Interviewer: The target is a DUF3291 domain-containing protein from Bacillales: MLISVTRVRLKGRWALPFFIYHIVRSNQQLNGAAGMLHSDLTRDSWIVGWTMSAWENKDRMLEYRNRGDHAKAMRIARRIGDEFEAVHWEADTIPSWTEAKTRLHQKYGRKSDTRKR

The starting binder is: DSDEDEEMLRELFPLWKEAAIYILEDVYNDRVIPLSVEPSVERLGPEREGLRVTVDAEYIPLDPRGRKLRRRTGRLIEEFTPYSMSITLELN

Backbone model:
Amino acid sequence: MLISVTRVRLKGRWALPFFIYHIVRSNQQLNGAAGMLHSDLTRDSWIVGWTMSAWENKDRMLEYRNRGDHAKAMRIARRIGDEFEAVHWEADTIPSWTEAKTRLHQKYGRKSDTRKR
Amino acid sequence: DSDEDEEMLRELFPLWKEAAIYILEDVYNDRVIPLSVEPSVERLGPEREGLRVTVDAEYIPLDPRGRKLRRRTGRLIEEFTPYSMSITLELN
Repeated sequence: MLISVTRVRLKGRWALPFFIYHIVRSNQQLNGAAGMLHSDLTRDSWIVGWTMSAWENKDRMLEYRNRGDHAKAMRIARRIGDEFEAVHWEADTIPSWTEAKTRLHQKYGRKSDTRKR
Repeated sequence: DSDEDEEMLRELFPLWKEAAIYILEDVYNDRVIPLSVEPSVERLGPEREGLRVTVDAEYIPLDPRGRKLRRRTGRLIEEFTPYSMSITLELN
């Protein structure tokens, strides 16, 4: 299965009311997507949020990424966020958040961002 | 720390008002006329383990030709715990 993990850092706390609306709309699209096996959300702080999804294959994930609500969320994210990171890989099991965050930070050359509220 | 978070959310109320209007216009796919938009914040649970921002709105949606539809009410609820966040939208 394909694991997809994203991290968004908002430009500031002022973006919270708008970000949460779009993340929930995108998650609703995700839960209805063909070939989606698992989804989860978490946050590190008021301005750093994480999304995980698992897919039967990469093509199913790409169909979701290119569809309306997710595409709209990406356009809004450019205006309210300043870090947009994503990683995907093949796996046999759903990873822990610790593993998922480690993989994404390794891709972007970062150890951790757990020191922020 | 939750006292600081509550104060921070209160400082954002002008933006919560704007966001509520934005959300309504996105849901209706058209403009709305806000009549009242009232944000509030309260602590969750007896141990204060989270916060809830509620925005109560009274508004008039417009149709695609700009005509006023029936007056409506709505409630936007956003809840934050140390581990999660959620949103609920209630429309009459």

Designer: All structures and binding changes here are computed, and none is confirmed by measurement.

Interviewer: The first trial is Y22Q. In the binder's first helix, Y22 lies against target F18, Y21 and H22, hydrogen-bonding to the histidine. Is the variant better, worse or the same?

Designer: Far worse, by prediction. No reliable bound arrangement emerges. Polar glutamine probably covers those aromatic rings poorly, so the starting design remains the baseline.

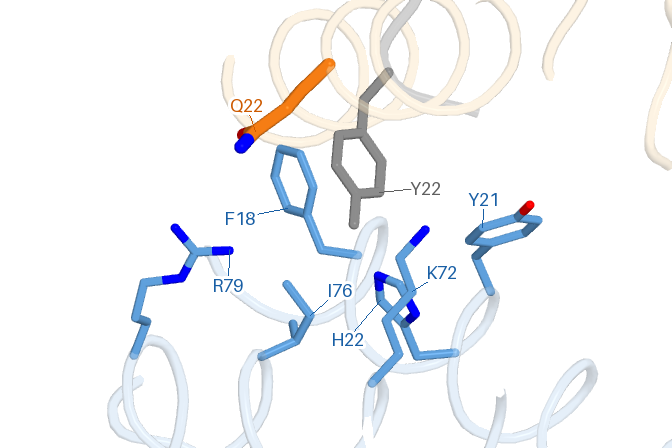
Y22Q is overlaid on the earlier pose, with the old side chain gray, the new one orange, and target residues including F18, Y21 and H22 blue. In every panel, a dashed line is a polar contact in that particular model; some don't hold up in repeat predictions, and the text doesn't count them.

Interviewer: Binder S84, in strand 4, only grazes target R43. Should S84Q be considered a downgrade?

Designer: Yes, a large predicted downgrade. The binder can no longer be placed with confidence, which serine's marginal contact doesn't explain.

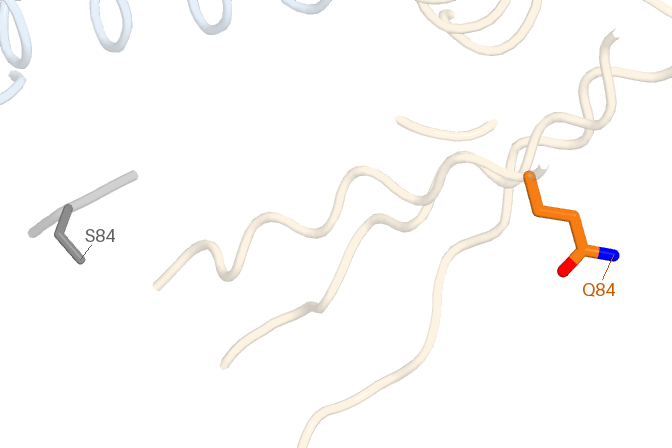
S84Q is overlaid on the earlier pose, with no target residue near enough to draw.

Interviewer: Binder M8, in helix 1, rests against target R13 and W46. Give me a call on M8A: keep, cut or indifferent?

Designer: Cut; predicted binding worsens sharply. There is no dependable complex, perhaps because alanine is too short to span those residues.

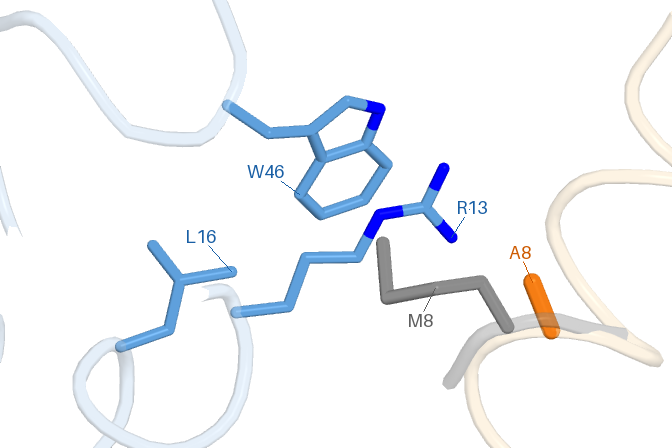
M8A is shown with target R13, L16 and W46.

Interviewer: M8Q replaces that same methionine with something of similar length. Better, worse or the same?

Designer: Worse, in the prediction. Glutamine only brushes target R13 and loses W46. The position seems to need hydrophobic character as well as reach.

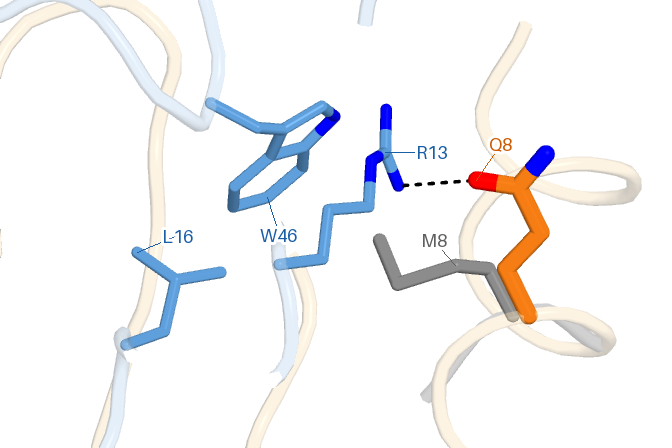
M8Q is shown with target R13, L16 and W46.

Interviewer: Back at the binder serine that skims target R43, is S84W a downgrade?

Designer: No, essentially a lateral move in predicted binding. Tryptophan reaches target L41 without evident benefit, so serine stays. Why tryptophan is tolerated where glutamine isn't remains unclear.

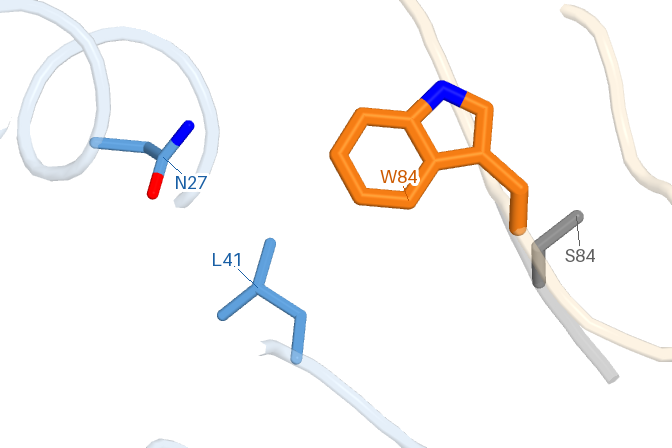
S84W appears beside target N27 and L41.

Interviewer: Binder D26, in helix 1, touches and hydrogen-bonds to target Y21, and forms salt bridges with R25 and K72. Your call on D26W?

Designer: Keep; predicted binding improves, making this the baseline. Tryptophan lies against target R25 and Q28. Binder L15 gains target P17, and binder W16 gains target L16 and I20, while binder A19 and Y22 lose target F18 and H22, respectively. The added packing may outweigh the lost polar bonds.

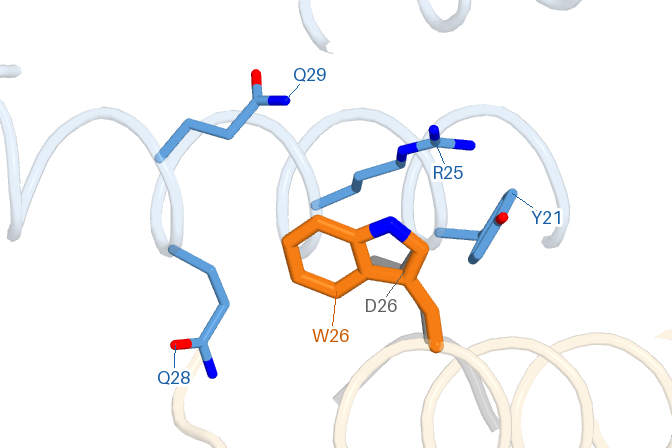
D26W is shown with target Y21, R25 and Q28, the old binder overlaid on the new pose.

Interviewer: Next is L9F/E18W/L51K. In helix 1, binder L9 contacts target W46 and binder E18 contacts target F18, while L51 in binder strand 2 grazes W46. How does it compare?

Designer: Far worse, as computed, with no trustworthy placement. Extra bulk or charge around target W46 could be responsible, but the swaps can't be separated.

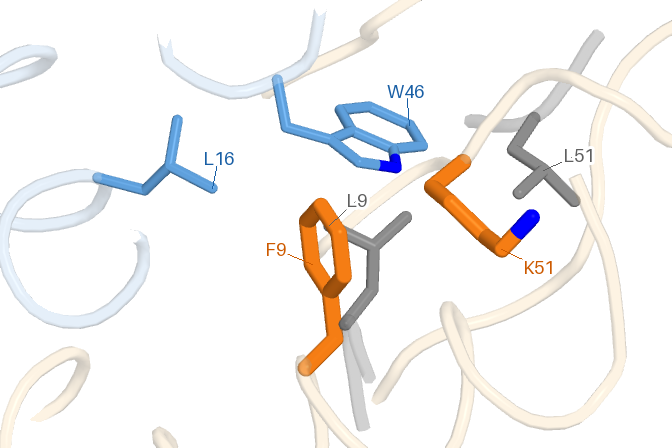
L9F and L51K are shown with target L16 and W46.

Interviewer: Is M8R/L9V/I87E a step down? Binder M8 and L9 meet target W46, M8 also meets R13, and I87 in strand 4 touches target I20, I23 and L41.

Designer: Yes, a steep predicted drop. No convincing complex forms. Putting charges into largely hydrophobic contacts probably costs too much, since they must shed water, though no single swap can be blamed.

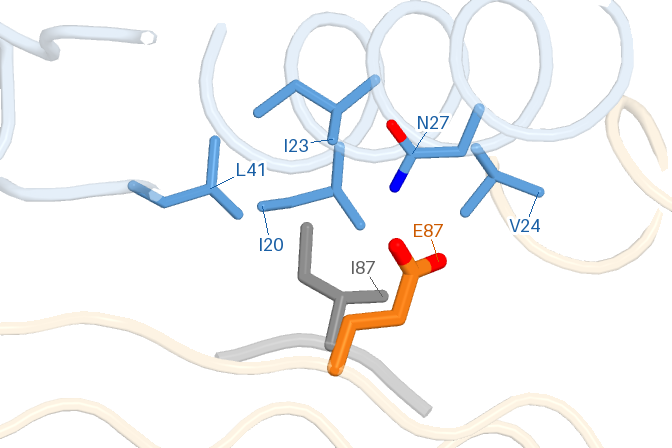
I87E is overlaid on the earlier pose near target I20, I23, V24 and L41.

Interviewer: The binder's own I23, in helix 1, sits against target Y21 and V24. Keep or cut I23R, or doesn't it matter?

Designer: Cut; modelled binding worsens greatly. Arginine touches the same residues, but the binder shifts. Among other changes, binder L15 loses target P17, binder W16 loses target I20, and binder W26 trades target Q28 for Y21 and K72. Accommodating a long, charged side chain seems to disturb packing along the helix.

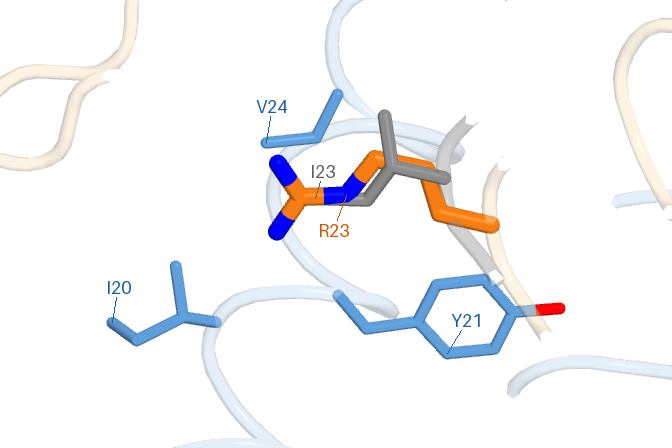
I23R appears with target I20, Y21 and V24.

Interviewer: D5S/L9V/F80R changes binder D5 and L9 in helix 1 and F80 in strand 3. All touch target W46, and D5 hydrogen-bonds to it. Better, worse or level?

Designer: Predicted to be far worse, leaving the bound position uncertain. Together, the swaps probably dismantle the enclosure around that tryptophan.

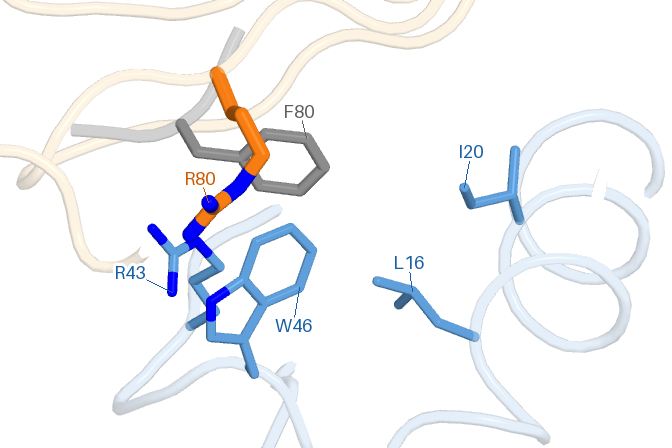
F80R is shown with target L16, I20, R43 and W46.

Interviewer: Binder W26 lies against target R25 and Q28. Would W26T count as a downgrade?

Designer: Yes, a severe one by prediction, with no reliable complex. Short, branched threonine may supply neither tryptophan's broad surface nor aspartate's charge.

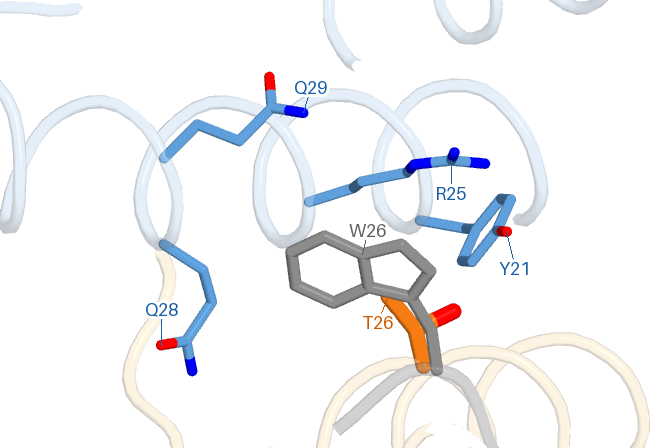
W26T is overlaid on the earlier pose near target Y21, R25 and Q28.

Interviewer: Binder E78, in strand 3, contacts target I20. What's the call on E78V?

Designer: Keep; computed binding improves. Valine still meets I20, although binder L12 loses target R13. A nonpolar side chain probably suits that isoleucine better than a carboxylate, and valine also favors strands. The baseline now carries D26W/E78V.

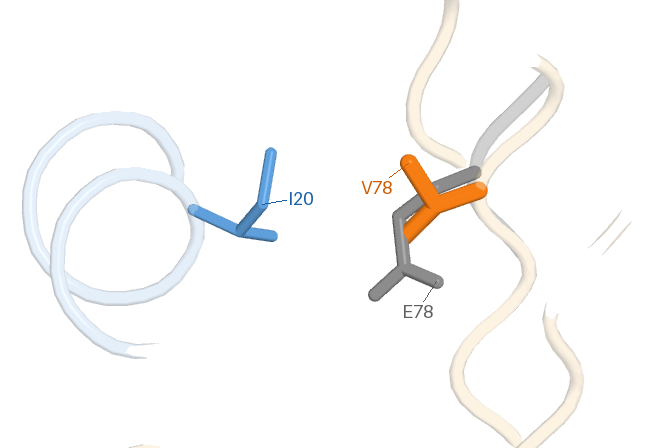
E78V is shown beside target I20.

Interviewer: Now Y22L/W26D/Y83N. Binder Y22 touches target F18 and Y21, binder W26 touches target R25 and Q28, and Y83, in a binder loop, makes a backbone hydrogen bond to target T42. Better, worse or the same?

Designer: Better, by prediction, and all three enter the baseline. Leucine retains both aromatic partners, suggesting hydrophobic surface matters more there than a ring. The restored aspartate contacts target Y21 and R25, with a hydrogen bond to the former and a salt bridge to the latter. Asparagine preserves the backbone bond, and binder L12 regains target R13. Which swap drives the gain is unresolved.

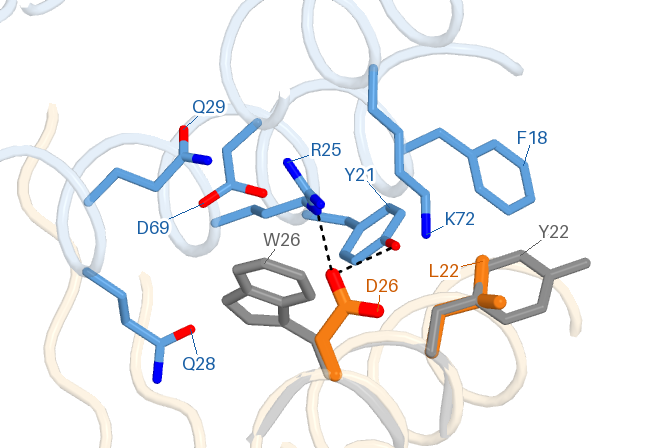
W26D and Y22L appear with target residues including F18, Y21, R25 and Q28.

Interviewer: Binder M8 still spans target R13 and W46. Is M8F a downgrade?

Designer: No, a sideways move in the prediction. Phenylalanine holds both and adds target L16, while binder L12 loses R13. Either sizeable hydrophobic residue seems adequate, and methionine stays.

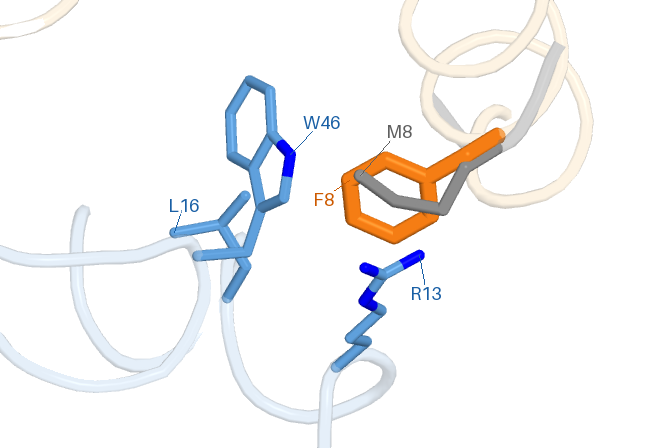
M8F is shown with target R13, L16 and W46.

Interviewer: Binder I87 now touches target I20 and I23. Keep, cut or indifferent on I87W?

Designer: Indifferent; expected binding is about flat, so isoleucine stays. Tryptophan retains target I23 and exchanges I20 for V24 and N27, while binder L12 loses target R13. The gains and losses may cancel.

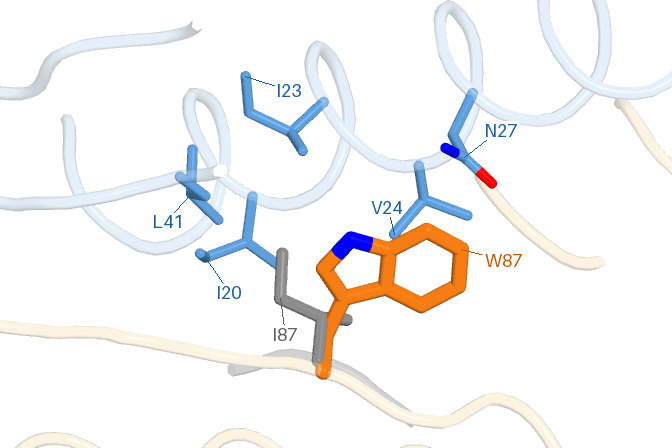
I87W appears with target I20, I23, V24, N27 and L41.

Interviewer: D26Y replaces the binder aspartate bonded to target Y21 and R25. How does it compare with the baseline?

Designer: About the same, as modelled. Tyrosine rests on target R25 and Q28, binder L76 gains target I20, and binder L12 loses target R13. Aromatic packing apparently substitutes for the polar bonds. Aspartate stays.

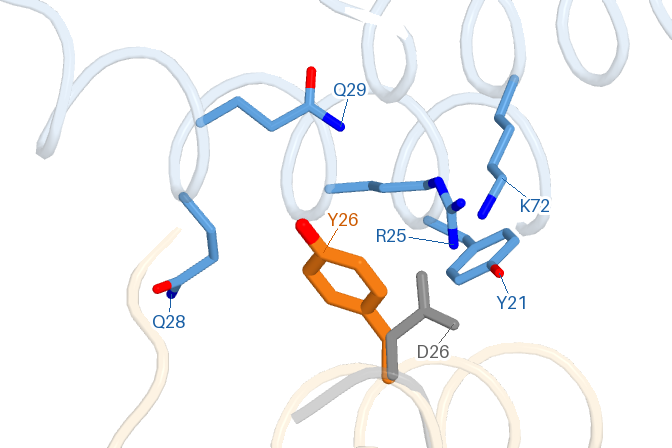
D26Y is shown with target residues including Y21, R25 and Q28.

Interviewer: Binder L9 leans on target W46. Should we consider L9D a downgrade?

Designer: Yes, a major predicted downgrade. Aspartate makes no consistent target contact, binder L12 loses target P17, and binder D26 loses its packing against target R25. A short, charged side chain is probably a poor partner for the tryptophan ring.

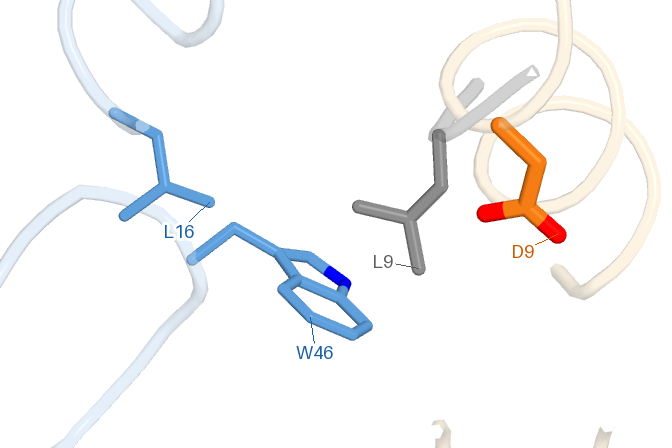
L9D is shown with target L16 and W46.

Interviewer: And your call on L9K/L15R/E18S? Along helix 1, binder L9 meets target W46, binder L15 covers target W14, P17 and F18, and binder E18 touches target F18.

Designer: Cut; predicted binding falls steeply. Lysine finds no stable partner, arginine retains only target W14, and serine scarcely reaches F18. Binder D5 also loses target W46, and binder M8 loses R13. Replacing the leucines with charges likely loosens the helix's grip, though the individual effects aren't isolated.

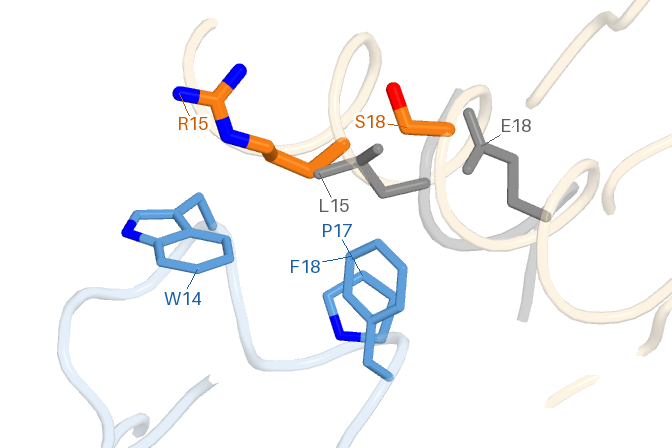
L15R and E18S appear with target W14, P17 and F18.

Interviewer: Which design ranks highest overall?

Designer: The one carrying Y22L/E78V/Y83N, with aspartate back at position 26: DSDEDEEMLRELFPLWKEAAILILEDVYNDRVIPLSVEPSVERLGPEREGLRVTVDAEYIPLDPRGRKLRRRTGRLIVEFTPNSMSITLELN

It is predicted to bind far better than the start, and its interface is modelled with confidence.

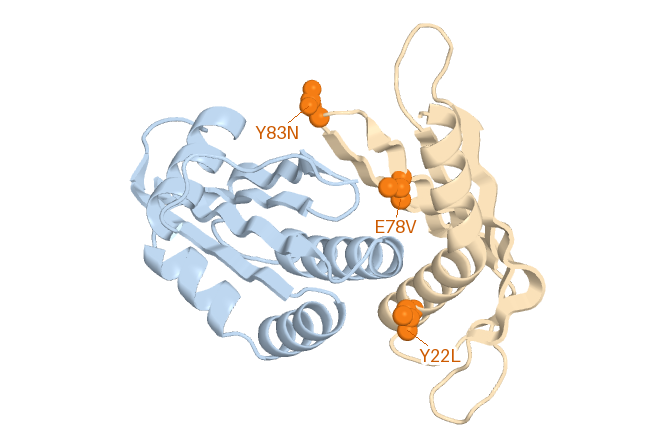
The final complex shows the target in pale blue and the binder in pale orange, with side chains that differ from the start as orange spheres.

Interviewer: What does this target want from a binder?

Designer: The predictions favor a mostly hydrophobic face with polar contacts at its ends. Target W46 is enclosed by binder M8, L9 and F80, while binder D5 hydrogen-bonds to it and forms a salt bridge with target R117. Position 8 suits methionine or phenylalanine, and position 9 suits leucine.

Binder L12, L15, W16, A19, L22 and I23 give nonpolar cover to the target helix from R13 to V24. At position 26, either aspartate or a large aromatic can engage target R25. In the binder's strands, the predictions favor valine over glutamate at 78, facing target I20, and accept isoleucine or tryptophan at 87. Binder M85 covers target L41, while binder T81 and N83 make backbone hydrogen bonds to target R43 and T42.

They argue against alanine or glutamine at binder position 8, glutamine at 22 or 84, threonine at 26, and charges in the hydrophobic face, most clearly aspartate at 9 and arginine at 23.